# An antibody Fv against the helical face of antibiotic biosynthesis monooxygenase

The binder covers a helical surface on an antibiotic biosynthesis monooxygenase from Burkholderiaceae, where alanines and larger hydrophobic side chains lie among aspartates, a lysine, a histidine and an arginine. All structures and binding effects described here are computed, not measured.

Target sequence: MHAVIVTFEVLPEKVDLFRDAILANAAISLETEPGCVTFDVLKSPTAPQFMLYEIYRNADAFQLHLGMSHFHDFDRISTDWVVSKKVEEFGRINNVT

Starting antibody Fv: VH: QVQLQQSGAELVKPGASVKLSCKASGYTFPIFFMHWVKQRPGQGLEWIGEILTYDGDTNYNQIFEGKATLTVDKSSTTAYLQLSSLTSEDSAVYYCAREELLSIEDIYWGQGTSVTVSS VL: DIVMTQSPSSLTVTAGEKVTMTCKSSQSLSSSNGNYNYLTWYQQIPGQPPKLLIYWASNRASGVPDRFTGSGSGTDFTLTISSVQAEDLAVYYCQNIKPSSYTFGVGTKLELK

Co-folded model of the target and the binder:
Amino acid sequence: MHAVIVTFEVLPEKVDLFRDAILANAAISLETEPGCVTFDVLKSPTAPQFMLYEIYRNADAFQLHLGMSHFHDFDRISTDWVVSKKVEEFGRINNVT
Amino acid sequence: QVQLQQSGAELVKPGASVKLSCKASGYTFPIFFMHWVKQRPGQGLEWIGEILTYDGDTNYNQIFEGKATLTVDKSSTTAYLQLSSLTSEDSAVYYCAREELLSIEDIYWGQGTSVTVSS
Amino acid sequence: DIVMTQSPSSLTVTAGEKVTMTCKSSQSLSSSNGNYNYLTWYQQIPGQPPKLLIYWASNRASGVPDRFTGSGSGTDFTLTISSVQAEDLAVYYCQNIKPSSYTFGVGTKLELK
Repeated sequence: MHAVIVTFEVLPEKVDLFRDAILANAAISLETEPGCVTFDVLKSPTAPQFMLYEIYRNADAFQLHLGMSHFHDFDRISTDWVVSKKVEEFGRINNVT
Repeated sequence: QVQLQQSGAELVKPGASVKLSCKASGYTFPIFFMHWVKQRPGQGLEWIGEILTYDGDTNYNQIFEGKATLTVDKSSTTAYLQLSSLTSEDSAVYYCAREELLSIEDIYWGQGTSVTVSS
Repeated sequence: DIVMTQSPSSLTVTAGEKVTMTCKSSQSLSSSNGNYNYLTWYQQIPGQPPKLLIYWASNRASGVPDRFTGSGSGTDFTLTISSVQAEDLAVYYCQNIKPSSYTFGVGTKLELK
């Protein structure tokens, strides 16, 4: 399994809008991408920060995700809402069969 | 299916203002952009601006700042384009276009509203 | 604002010919990671609203025939029709869709002899 951790800092006034947009993106990813196994959206209780916990079948499935129109569109429209974005990729060491 | 119904043709005098409407109906995501596009007879498409229906946030093409004002009534799912200080240069067909959030390929166009400015 | 320059302004061709038209932007339309381009192509038949043909510079919209191909990146983009049909008589517009800037080119008119 291929894990992806994404951390966002968003403009405080855009938090509610970002939340609804990223939840829609997560739902579309899970519904339309067979290789997207997990897409959890986490929000800091105190800061304008979000964390995505994404699991893909393999690294190729993540590359397919990066080519999807819903990902391109989310990335495009959120550009003005986001202060910073950090993406980290991991191999899942405790592989589940 | 999303459908856009634009208000009827307008015949107006120079110096007046006009407010055009674009009503959305059908199954939709709650967040979308409504764009407005001008087309003069025999001329190309000009992007006027966009409004995000969620919070009413707007972006304008610089050449329409001071001319165009975009608003939305979320309760009626209706977007509005107001044009001020009309001149003959404002005689055109005005389209609304709905861009679905996260689905740029699902763009829906209204039928257009003709505005004629004549003395 | 981003200026979109289309050429040629018009084309007159014989049915079945291959046509190519270009669109240039005053700024790069590449995403920050280079994976996609902020460009759409529209077809407009006289008396009708515009119809989406291509999004992300190269993706055909639903129902668009495979004779339409979008290509290019950065500032230089091309729309190709591999074999022009009578129903392809229209004006073709490129549009920048970079955030907060959705400017159109002036269009390329396609006519048949």

Numbering runs sequentially along each chain, without an antibody scheme. Binder residues are marked heavy-chain or light-chain, and unmarked residues belong to the target.

## The polar patch and its neighbors

The first variant combines light-chain Y36→F, I97→P and S100→Y. The original tyrosine lies against H72 and D75 and hydrogen-bonds to both, the isoleucine touches R76 and bonds to it through its own backbone, and the serine hydrogen-bonds to D80. Are these edits likely to hurt the interaction?

Yes, predicted binding is far worse, and no reliable pose emerges. Phenylalanine lacks the hydroxyl, proline constrains the backbone and tyrosine adds bulk, so any of the three could be responsible.

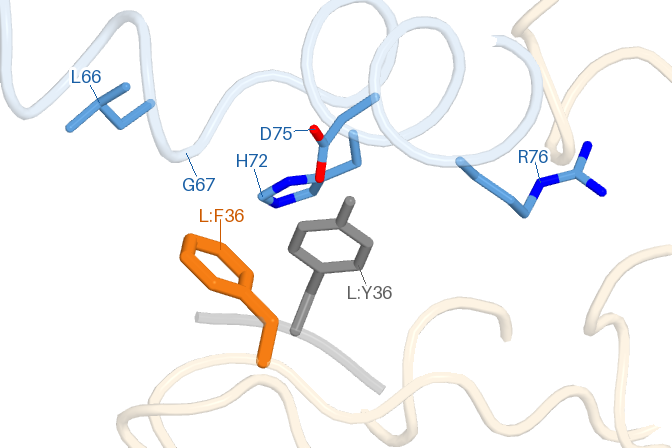
Light-chain Y36→F is overlaid on the earlier pose near H72, D75 and R76, with the old side chain gray, the new one orange and target residues blue. Each close-up shows one of several predicted models, with close polar atoms joined by dashes; only those that persist from model to model count as bonds in the text.

Heavy-chain Y54 touches L17 and hydrogen-bonds to D20, heavy-chain L101 rests on A21 and I77, and light-chain S100 bonds to D80. Do heavy-chain Y54→N and L101→V, with light-chain S100→R, weaken binding?

Yes, they are predicted to. The arginine forms a salt bridge with D80, but the asparagine loses D20, the valine loses A21, and light-chain Y36 lets go of D75. The shorter side chains may cost more than the new charge pair returns.

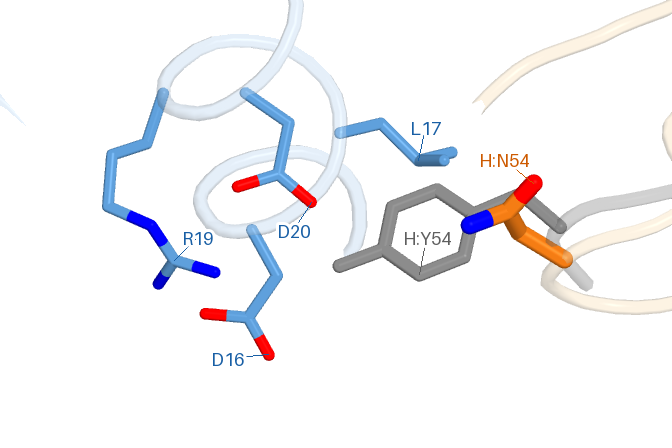
Heavy-chain Y54→N is shown beside D16, L17 and D20.

Heavy-chain L101→T replaces the leucine on A21 and I77, while heavy-chain E105→S replaces a hydrogen-bond partner of S69. Is binding increased, decreased or unchanged?

Greatly decreased, by prediction, with no dependable pose to inspect. A small, polar threonine plausibly suits this hydrophobic spot poorly, though the serine may contribute.

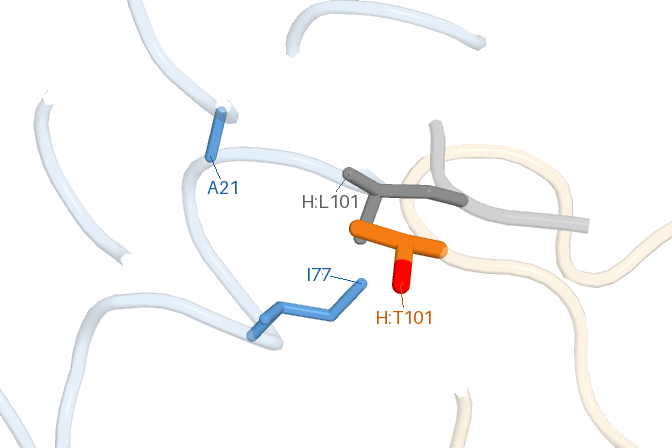
Heavy-chain L101→T is shown with A21 and I77.

Heavy-chain D57 forms a salt bridge with K14. Light-chain W56 lies across H72, D73 and R76 and hydrogen-bonds to S69. Should heavy-chain D57→E with light-chain W56→H count as a gain-of-binding variant?

No, it is predicted to lose binding. The glutamate keeps the salt bridge. The histidine touches S69 and bonds to D73 but leaves H72 and R76, suggesting that its ring is too small to span the patch.

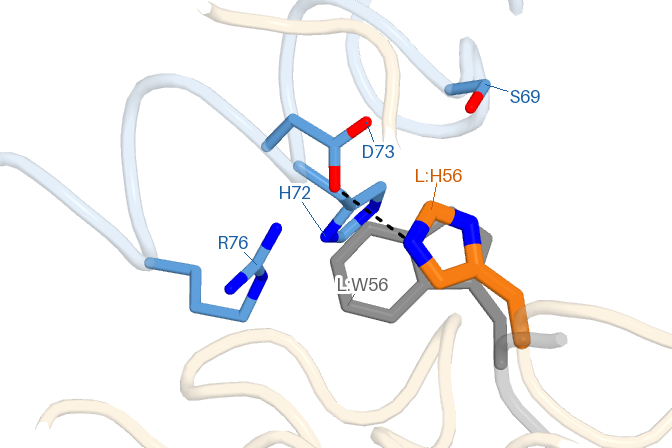
Light-chain W56→H is shown among S69, H72, D73 and R76.

Light-chain W56→N alone replaces that same tryptophan over S69, H72, D73 and R76. Is it likely to hurt the interaction?

Yes, the predicted loss is large, and the binder cannot be placed with confidence. This single edit shows that the position matters, probably because the broad indole offers both a packing surface and a hydrogen-bond donor.

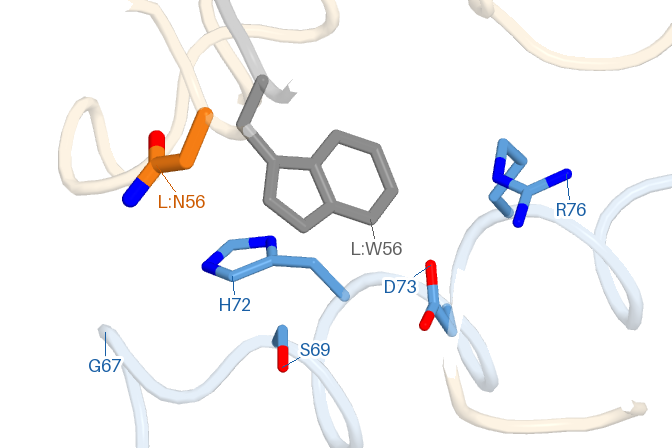
Light-chain W56→N is shown near S69, H72, D73 and R76.

## Around R76 and the hydrophobic patch

Light-chain Y102 hydrogen-bonds to R76. Does light-chain Y102→L weaken binding?

No, predicted binding looks about the same. The leucine only grazes R76, so the hydrogen bond seems dispensable, perhaps because several other residues hold that arginine. The starting sequence remains the best design so far.

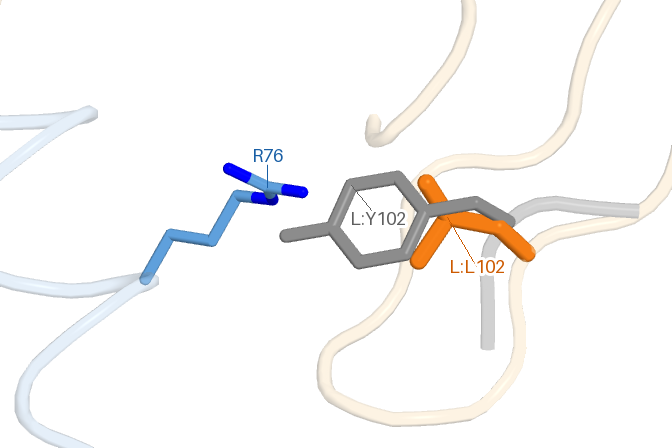
Light-chain Y102→L is shown beside R76.

Heavy-chain L101→F changes the leucine on A21 and I77, and light-chain G34→K changes a glycine with no lasting target contact. Does binding rise, fall or stay level?

It is predicted to rise, and both edits are carried forward. The phenylalanine keeps A21 and I77 and also reaches W81, while heavy-chain Y54 gains a bond to the backbone of D16. The lysine finds no steady partner, so better hydrophobic filling is the likelier explanation, although the edits are not tested separately.

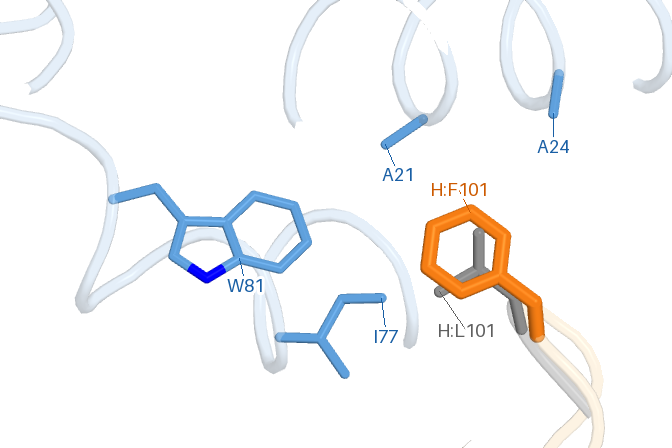
Heavy-chain L101→F is shown with A21, A24, I77 and W81.

Light-chain Y38 rests against R76. Should light-chain Y38→L be considered a gain-of-binding variant?

No, the predicted effect is roughly neutral, and the edit is not kept. Leucine also rests against R76, suggesting that this contact needs no aromatic ring.

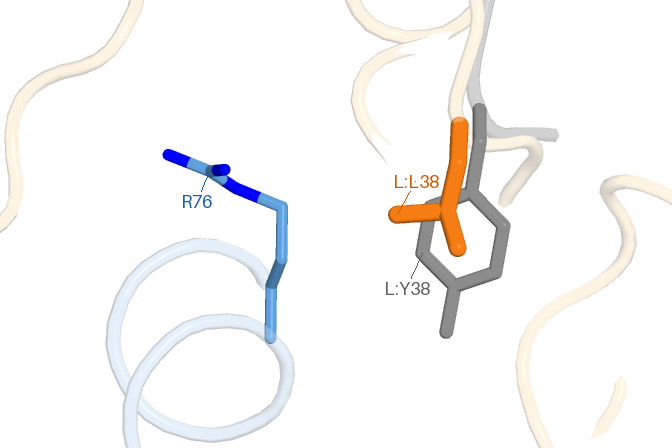
Light-chain Y38→L is shown next to R76.

In the best design so far, heavy-chain F29 touches A24. Is heavy-chain F29→M likely to hurt the interaction?

No, it is predicted to help, and it is kept. The methionine makes no steady target contact. Elsewhere, heavy-chain L102 gains A21 and I77, and heavy-chain Y54 rearranges its bonding to D16 while losing its bond to D20. The loops may settle differently, but the contacts give no direct explanation.

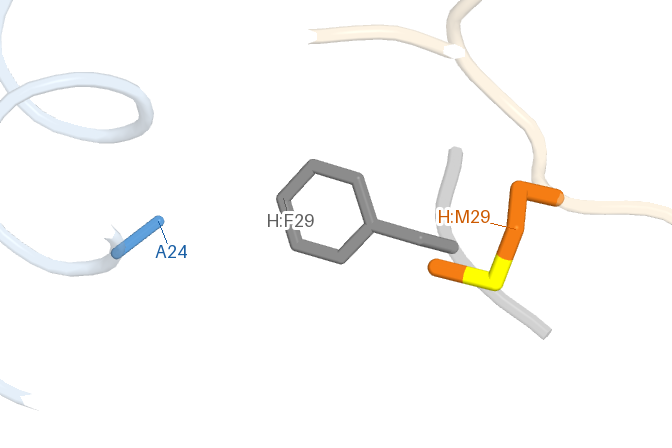
Heavy-chain F29→M is shown with A24.

With that methionine in place, light-chain Y38→L again replaces the tyrosine against R76. Does it weaken binding in this setting?

No, computed binding is about the same, and the tyrosine stays. The leucine maintains contact with R76, and light-chain I97 also settles against it, consistent with some tolerance at this site.

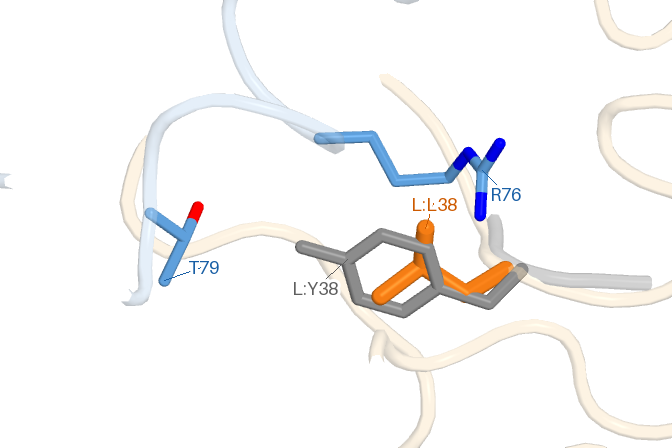
Light-chain Y38→L is shown near R76 and T79.

## The L17 and H72 flanks and the surrounding loops

Heavy-chain Y54 now touches L17 and hydrogen-bonds to D16. Light-chain Y36 lies on H72 and D75, bonding to D75 and the backbone of R76. With heavy-chain Y54→H and light-chain Y36→W, is binding increased, decreased or unchanged?

Sharply decreased, in the prediction. The histidine touches D16 and L17 and bonds to D20, but the tryptophan retains only H72. Losing the light-chain tyrosine's hydrogen bonds is a plausible cause, though the histidine may share the blame.

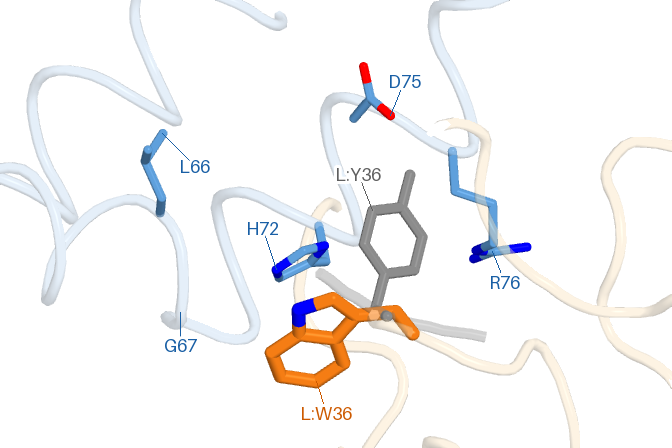
Light-chain Y36→W is shown with H72, D75 and R76.

Heavy-chain L52 touches L17, and light-chain Y38 touches R76. Do heavy-chain L52→F and light-chain Y38→E make a gain-of-binding variant?

Yes, predicted binding improves, and both edits are carried forward. Each new residue keeps its predecessor's partner, and light-chain Y36 and I97 gain packing against R76, although heavy-chain D57 loses its salt bridge to K14. Phenylalanine may cover L17 better, and glutamate may complement the charge of R76, though no salt bridge appears between them.

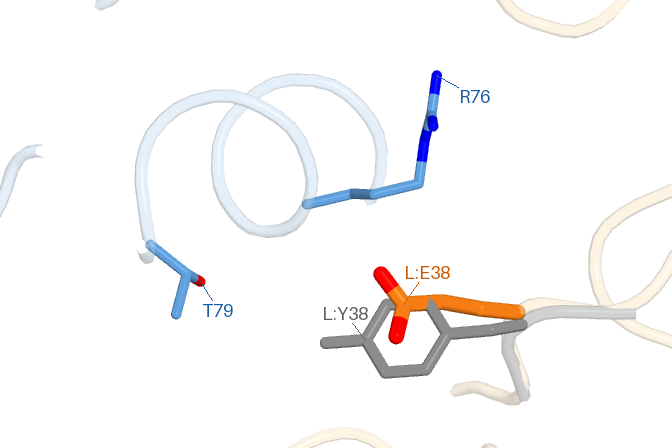
Light-chain Y38→E is shown beside R76 and T79.

Heavy-chain T53→S, heavy-chain I107→T and light-chain N59→S all alter residues without sustained target contact. Are they likely to harm the interaction?

No, together they are predicted to strengthen it, and all three join the best design so far. None of the new residues steadily touches the target either, so the contacts leave this gain unexplained.

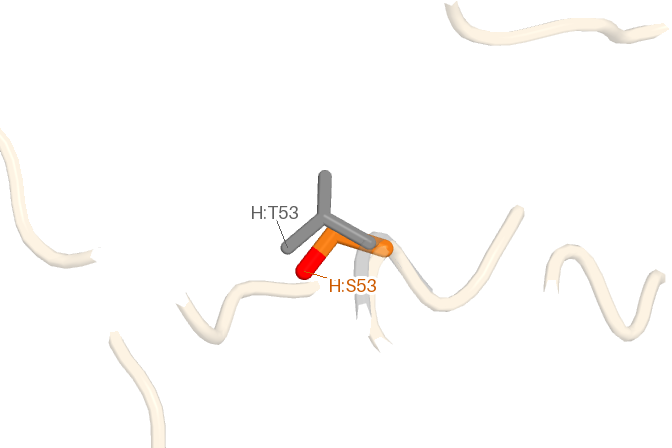
Heavy-chain T53→S is shown with no target residue close enough to draw.

Light-chain N33 only brushes F71, whereas light-chain Y36 lies against H72, D75 and R76 and hydrogen-bonds to D75 and the R76 backbone. Do light-chain N33→S and Y36→M weaken binding?

Yes, modelled binding falls. The serine grazes H72 and D75, and the methionine holds only H72. Farther away, heavy-chain D55 loses K14 and heavy-chain F101 loses W81. Methionine's inability to replace the tyrosine's hydrogen bonds probably contributes.

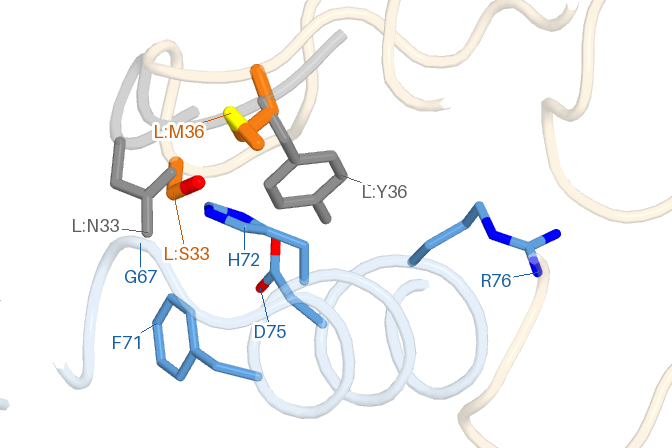
Light-chain Y36→M and N33→S are shown near F71, H72, D75 and R76.

Heavy-chain F52→L restores leucine where phenylalanine rests on L17, and light-chain N35→S changes a residue that skims L66 and H72. Is binding stronger, weaker or unchanged?

Weaker, by prediction. The leucine scarcely reaches L17, while the serine skims the same residues as before. Poorer coverage of L17 seems the likelier cause, even though heavy-chain D57 regains its salt bridge to K14.

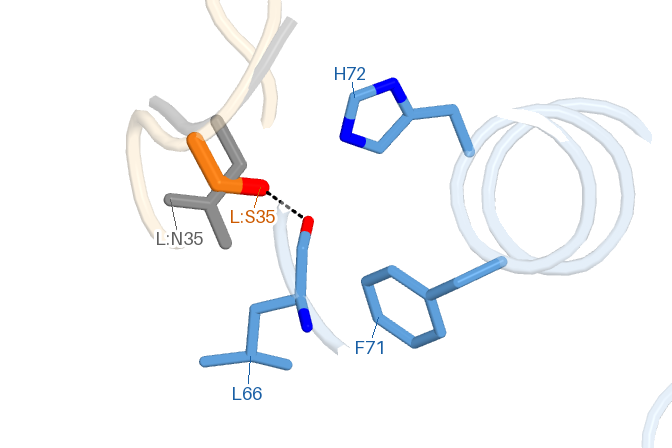
Light-chain N35→S is shown with L66, F71 and H72.

Heavy-chain Y54 lies against L17, and light-chain E38 against R76. Should heavy-chain Y54→M with light-chain E38→D be considered a gain-of-binding variant?

No, it is predicted to lose a great deal of binding. The methionine touches L17 and D20, and the aspartate still meets R76. However, heavy-chain D55 loses K14, heavy-chain F101 trades W81 for I77, and heavy-chain E99 comes near the like-charged D73. A wider shift in fit may be responsible, but it cannot be assigned to either edit.

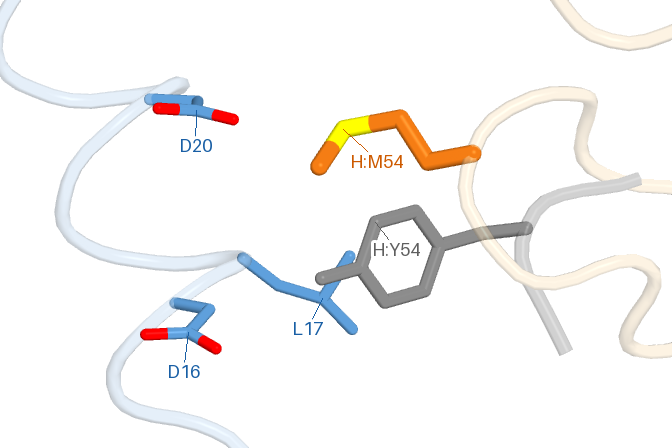
Heavy-chain Y54→M is shown beside D16, L17 and D20.

## The whole interface

The best design overall carries heavy-chain F29→M, L52→F, T53→S, L101→F and I107→T, with light-chain G34→K, Y38→E and N59→S. It is predicted to bind far better than the starting design, and its interface is modelled with confidence.

Final design: VH: QVQLQQSGAELVKPGASVKLSCKASGYTMPIFFMHWVKQRPGQGLEWIGEIFSYDGDTNYNQIFEGKATLTVDKSSTTAYLQLSSLTSEDSAVYYCAREEFLSIEDTYWGQGTSVTVSS VL: DIVMTQSPSSLTVTAGEKVTMTCKSSQSLSSSNKNYNELTWYQQIPGQPPKLLIYWASSRASGVPDRFTGSGSGTDFTLTISSVQAEDLAVYYCQNIKPSSYTFGVGTKLELK

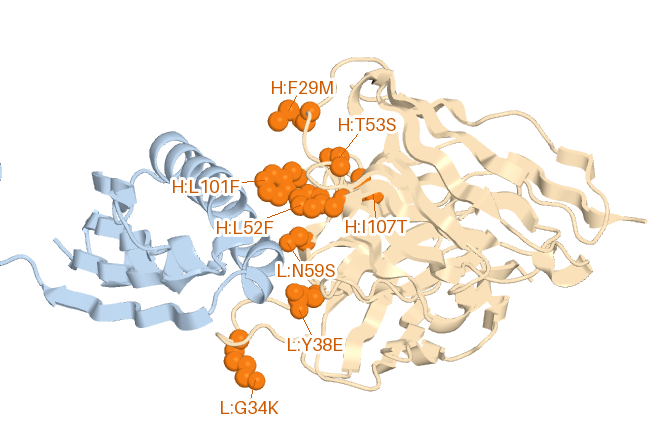
The whole final complex is shown with the target pale blue, the binder pale orange and the side chains that differ from the start as orange spheres.

On the target's hydrophobic surface, the predictions favor large nonpolar side chains: heavy-chain F101 against A21 and W81, and heavy-chain F52 against L17, though each arrives with a second edit. Heavy-chain F33 and L102 cover I77. Away from direct contact, methionine is favored over phenylalanine at heavy-chain position 29.

On the polar patch, they favor aromatics that also donate hydrogen bonds, namely light-chain W56 and Y36. Heavy-chain E99 and D55 supply salt bridges to R76 and K14, respectively. Light-chain position 38 accepts tyrosine, leucine or glutamate, and light-chain position 102 tolerates leucine.

The clearest thing to avoid is shrinking light-chain W56. On the less direct evidence of combined edits, the predictions also disfavor replacing light-chain Y36 or heavy-chain Y54, shortening light-chain E38 to aspartate, enlarging light-chain S100, and placing smaller side chains at heavy-chain positions 52 and 101.